The starting design was a 70-residue minibinder that laid its second and fourth helices against a helical patch of its target, a DsrE family protein. None of these binders was made or assayed, so all structures and binding effects are predictions.

Target sequence: MEHHAGKKLVVLWTSGEKITAMNMVMLYCLNSKLKGWWDEVTLLVWGASTGLLAEDGEIQTYLSTLQEAGVEVIACKKCAENLGAAEKLENLGVKVFYTGQYLTEKIQSGHKILSV

Starting binder: DLLDYLLSQGYTLAQAKIIVGILYAQSKSPKERKELKKLYKRIAKLNGDYGESEDEVMERKADIYARLEQ

From helix 2, binder A14, Q15 and I18 covered target L34, T65, E68 and A69, while K17 formed a salt bridge with target E68. From helix 4, binder R60, K61 and I64 gathered around target T61, and R67 reached target M22 and N23. In the binder's loops, L68 rested near target L30 and N31, and Y11 and Q70 hydrogen-bonded to target L34 and K35, respectively.

## Design 1: K61→R

Predicted affinity increased with K61→R in helix 4. The lysine had touched target T61, hydrogen-bonded to T65 and paired with E68. Arginine kept both polar links, moved its packing to target T65 and added a hydrogen bond to S64, probably because its broad guanidinium group can serve several partners at once. The mutation was carried forward.

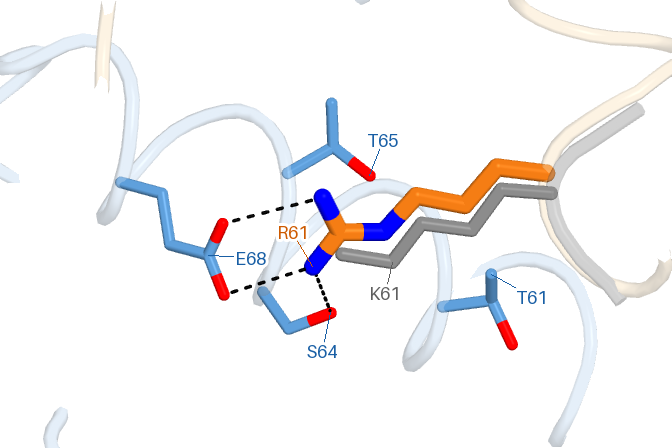
Binder K61→R, with the old side chain gray, the new one orange, and target T61, S64, T65 and E68 blue. In every panel, a dashed line is a polar contact in that particular model; a bond that most other predictions lack is treated as absent in the text.

## Design 2: Y11→F, Q15→V, R60→Q

Together, Y11→F, Q15→V and R60→Q were predicted to weaken binding greatly. Binder Y11 and Q15 had hydrogen-bonded to the target backbone at L34 and A69, and binder R60 had leaned on target T61. The variant could not be placed reliably. Phenylalanine and valine side chains cannot make those bonds, but no single mutation could be blamed.

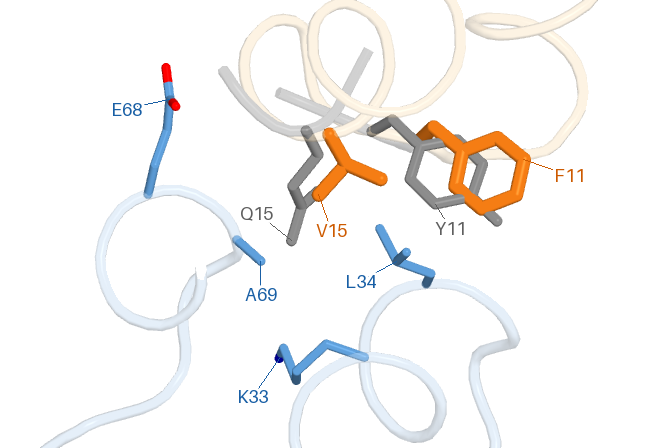
Binder Q15→V and Y11→F with target K33, L34, E68 and A69.

## Design 3: K17→R, I18→K, I64→M

Predicted affinity fell sharply with K17→R, I18→K and I64→M, and the binder's position became uncertain. Binder K17 had paired with target E68, while the two isoleucines had covered target E68 and A69, and T61 and Y62. Burying a charge at binder position 18 was a plausible cause, though it was not tested alone.

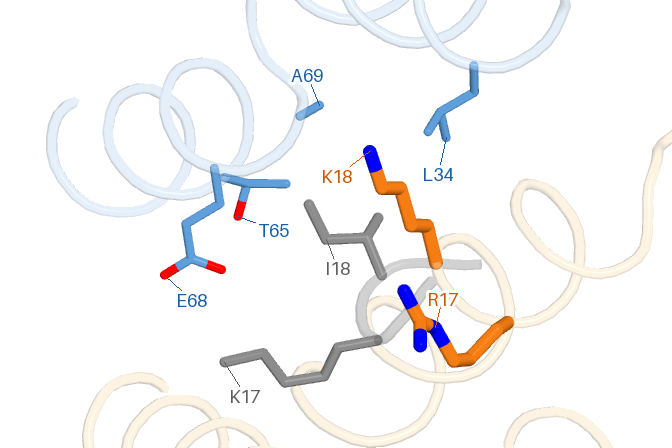
Binder I18→K and K17→R with target L34, T65, E68 and A69.

## Design 4: L68→Q

L68→Q, in the binder's tail, was predicted to strengthen binding. Leucine had lain against target L30 and N31. Glutamine instead met target L27 and Y62, hydrogen-bonding to Y62 and the M22 backbone, while binder R67 lost its bond to target N23. This partly polar site may have suited leucine poorly. The best design so far now carried R61 and Q68.

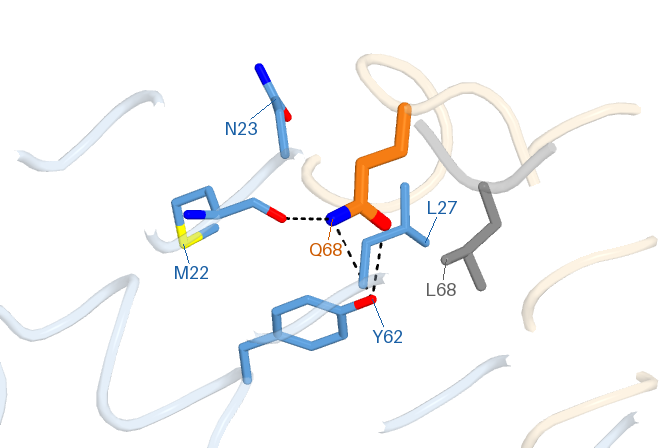
Binder L68→Q near target M22, N23, L27 and Y62, with the old binder overlaid on the new pose.

## Design 5: Q15→F

Q15→F in helix 2 caused a large decrease in predicted affinity. Glutamine had fitted against target L34 and A69 and bonded to the A69 backbone. No dependable pose emerged with phenylalanine, whose ring lacks that bonding ability and may have been too bulky.

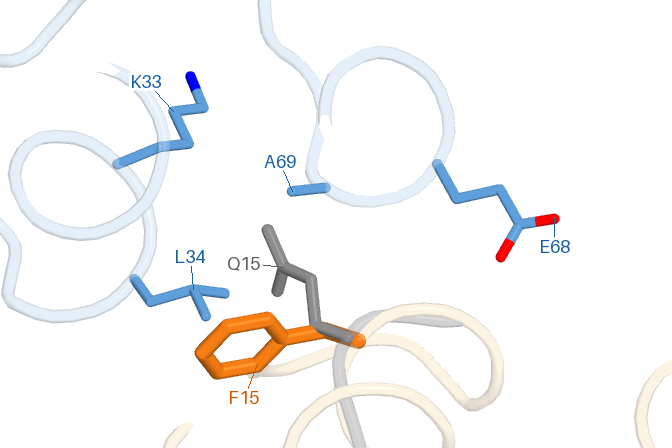
Binder Q15→F overlaid on the earlier pose, with target K33, L34, E68 and A69.

## Design 6: Y11→L

The loop mutation Y11→L was predicted to make binding much weaker. Tyrosine had rested on target L34 and hydrogen-bonded to its backbone, whereas leucine only grazed it. Hydrophobicity alone apparently could not replace the ring's reach and its hydroxyl.

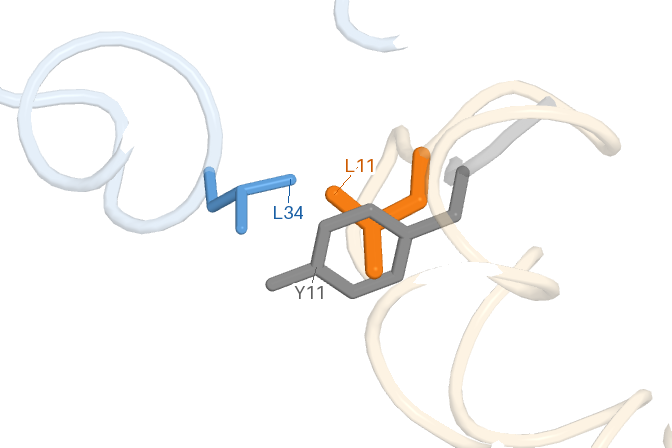
Binder Y11→L beside target L34.

## Design 7: E69→D

Predicted affinity was essentially unchanged by E69→D. This tail glutamate had no lasting target contact, and aspartate merely brushed target L27, so the acid's length seemed unimportant. The mutation was not kept.

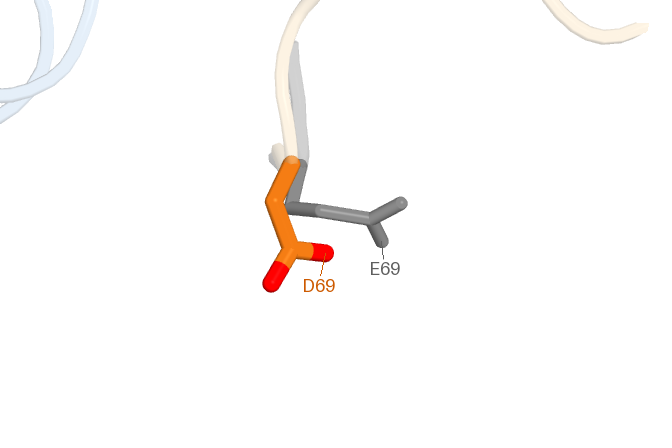
Binder E69→D, with no target residue near enough to draw.

## Design 8: L23→M

L23→M left predicted binding about where it was. Although this position lay in helix 2, neither side chain engaged the target consistently, which probably explained the indifference. Leucine stayed.

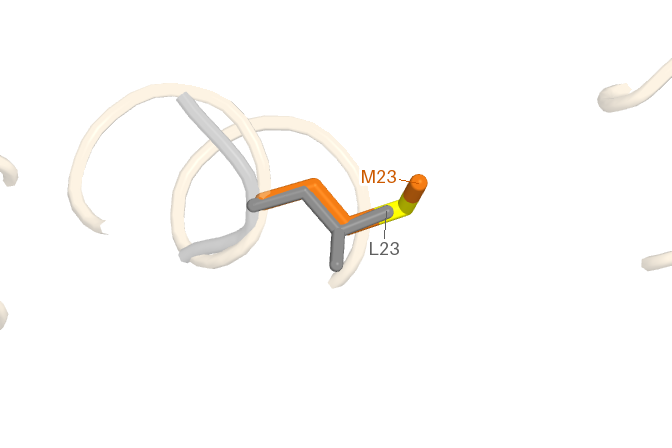
Binder L23→M, with no target residue within drawing range.

## Design 9: R61→V

With R61→V, predicted affinity decreased steeply. Valine made no stable target contact, giving up arginine's hydrogen bonds to target S64 and T65 and its salt bridge to E68. A short, nonpolar side chain seemed a poor match for two hydroxyls and a carboxylate.

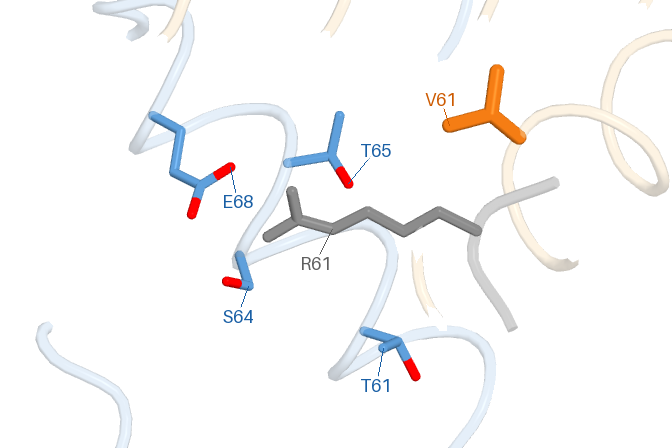
Binder R61→V with target T61, S64, T65 and E68.

## Design 10: R61→N

R61→N was also predicted to weaken binding substantially. Asparagine retained a hydrogen bond to target T65 but lost the links to S64 and E68. Polarity without arginine's length and charge appeared insufficient.

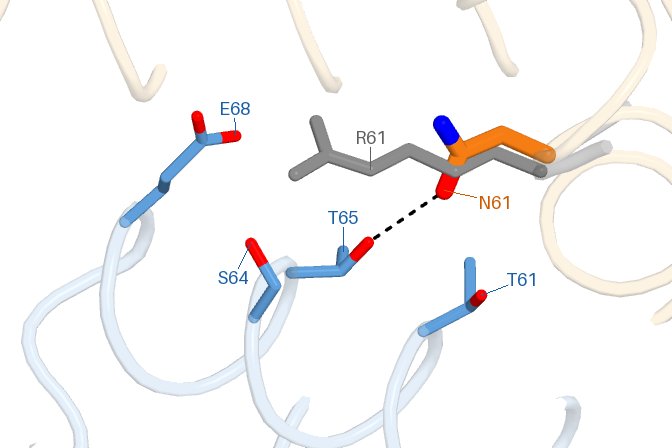
Binder R61→N with target T61, S64, T65 and E68.

## Design 11: R60→H, I64→A, E69→L

Combining R60→H, I64→A and E69→L greatly lowered predicted affinity. Binder I64 had spanned target M22, E58 and T61, but alanine scarcely reached T61, and histidine lost arginine's faint touch there. The new leucine settled against target L30, N31 and L34, while the pose shifted and binder R61 let go of target T65. Lost packing at binder position 64 may have mattered, but the effects could not be separated.

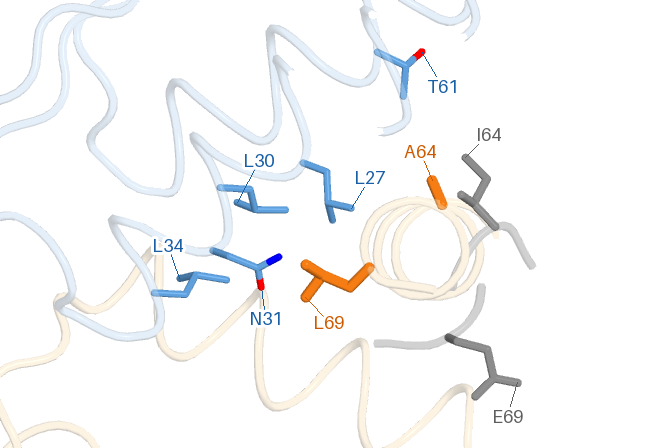
Binder I64→A and E69→L near target L27, L30, N31, L34 and T61, with the old binder overlaid on the new pose.

## Design 12: Y65→S

Y65→S in helix 4 brought a large drop in predicted affinity. In the best design so far, this tyrosine lay against target Y62 and T65 and hydrogen-bonded to the latter. Serine, presumably too short, held neither, and binder Q68 also lost its bond to the target M22 backbone.

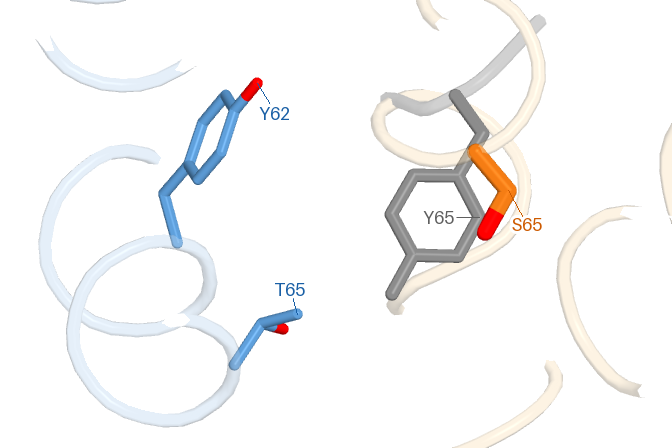
Binder Y65→S beside target Y62 and T65.

## Design 13: I18→L

I18→L was predicted to weaken binding. Both isomers sat against target T65, E68 and A69, so the contacts did not explain the decrease. Isoleucine's branching may simply have fitted this surface better.

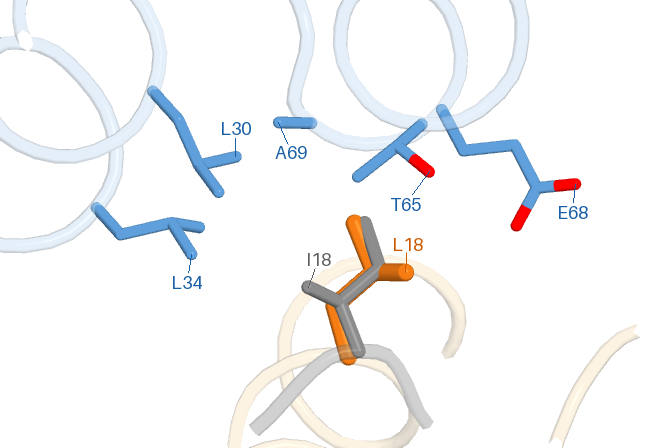
Binder I18→L with target L30, L34, T65, E68 and A69.

## Design 14: E54→M, V57→E, R67→L

Predicted affinity increased when E54→M, V57→E and R67→L entered helix 4 together. Binder position 54 stayed out of contact, and E57 brought a like charge near target E68 where valine had made no steady contact. Binder L67 traded arginine's salt bridge with target E58 for glancing contacts with target M22, N23, L27 and Y62.

Elsewhere, binder R60 gained packing and a hydrogen bond at target T61, although binder I64 and Y65 lost some packing. These mixed changes did not clearly account for the gain. All three mutations joined the best design so far.

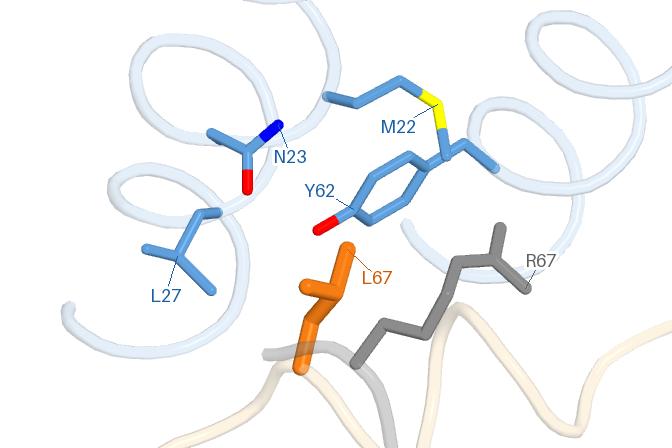
Binder R67→L near target M22, N23, L27 and Y62, with the old binder overlaid on the new pose.

## Design 15: R61→S

R61→S decreased predicted affinity. Serine only skimmed target T61, abandoning the network with S64, T65 and E68, and binder R60 lost its hydrogen bond too. The penalty was milder than with valine or asparagine, though on a different background, and again suggested a need for length and positive charge.

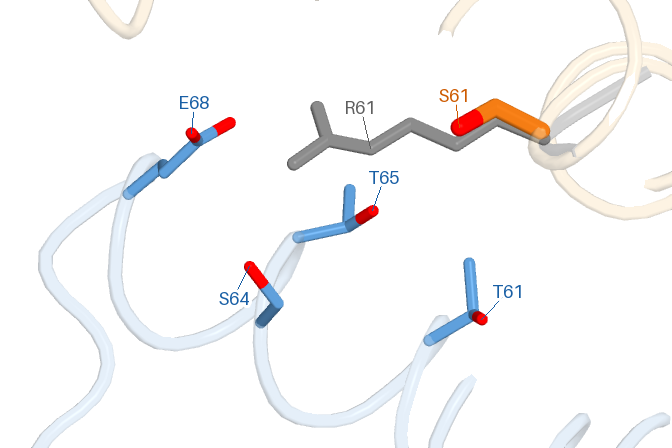
Binder R61→S with target T61, S64, T65 and E68.

## Design 16: K17→H, R60→M, Y65→Q

K17→H, R60→M and Y65→Q were jointly predicted to weaken binding severely, leaving no trustworthy pose. Binder K17 had paired with target E68 and binder R60 had bonded to target T61, while the tyrosine by now hardly met target T65. Losing those two polar links was a possible, unproven cause.

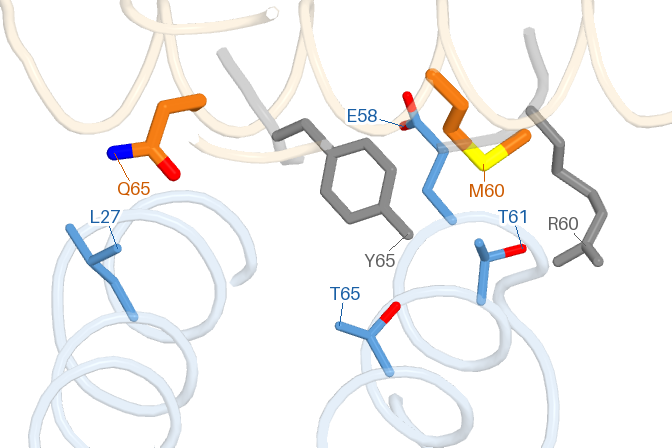
Binder R60→M and Y65→Q with target L27, E58, T61 and T65.

## Design 17: I18→N

Predicted affinity plunged with I18→N, and no convincing placement was found. Isoleucine had covered target T65, E68 and A69. A smaller, polar amide probably matched their methyl and methylene groups badly.

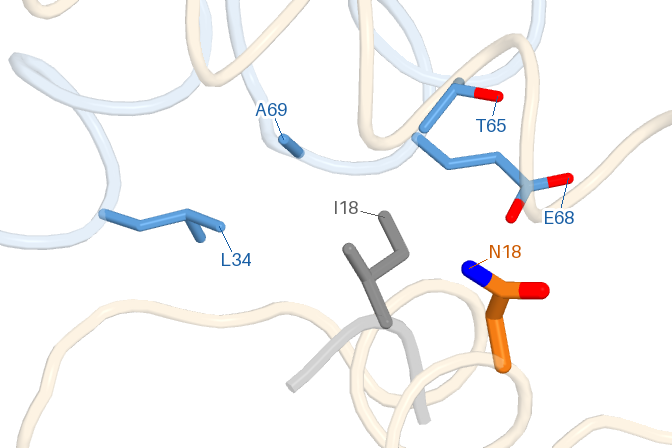
Binder I18→N overlaid on the earlier pose, with target L34, T65, E68 and A69.

## Design 18: Q68→A

Q68→A made little difference to predicted affinity and was not kept. Glutamine had by now moved against target L30, hydrogen-bonding to N31 and Y62, whereas alanine only brushed target L27, L30 and N31. Those bonds therefore looked dispensable, and the earlier gain at this position may have owed more to removing leucine.

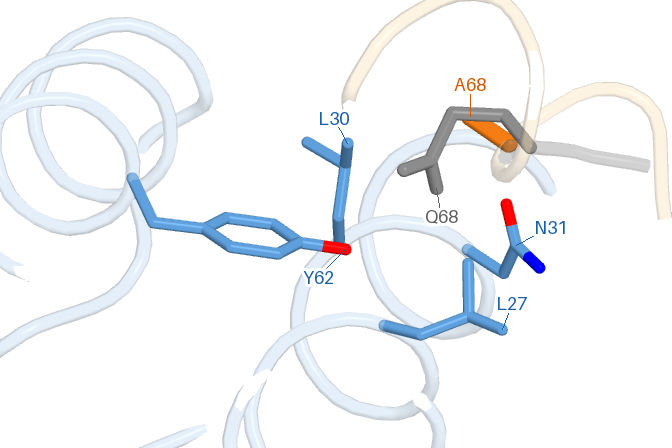
Binder Q68→A with target L27, L30, N31 and Y62.

## The final design and the target's preferences

The best overall was design 14, carrying E54→M, V57→E, K61→R, R67→L and L68→Q. Its predicted affinity was far higher than that of the starting design, and its interface was modelled with confidence.

Final binder: DLLDYLLSQGYTLAQAKIIVGILYAQSKSPKERKELKKLYKRIAKLNGDYGESMDEEMERRADIYALQEQ

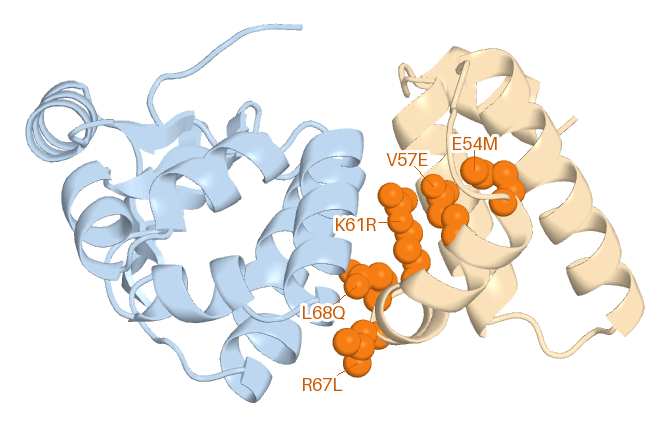
The final complex, with the target pale blue, the binder pale orange and side chains that differ from the start as orange spheres.

The predictions favored a long, positive side chain at binder position 61, preferably arginine, to engage target S64, T65 and E68 together. They also favored isoleucine at binder position 18, with tyrosine at 11 and glutamine at 15 to bond to the target backbone at L34 and A69. Tyrosine was much preferred to serine at binder position 65, although its contacts later faded.

Binder K17, R60 and I64 completed the interface with a salt bridge to target E68, a hydrogen bond to T61 and nonpolar contact with T61 and Y62, though they were only ever mutated in combinations. Binder position 68 accepted glutamine or alanine, and positions 23 and 69 tolerated conservative swaps. The changes to avoid, on these predictions, were shortening binder residue 61, reshaping 18 or making it polar, and replacing the hydrogen-bonding side chains at 11 and 15 with purely hydrophobic ones.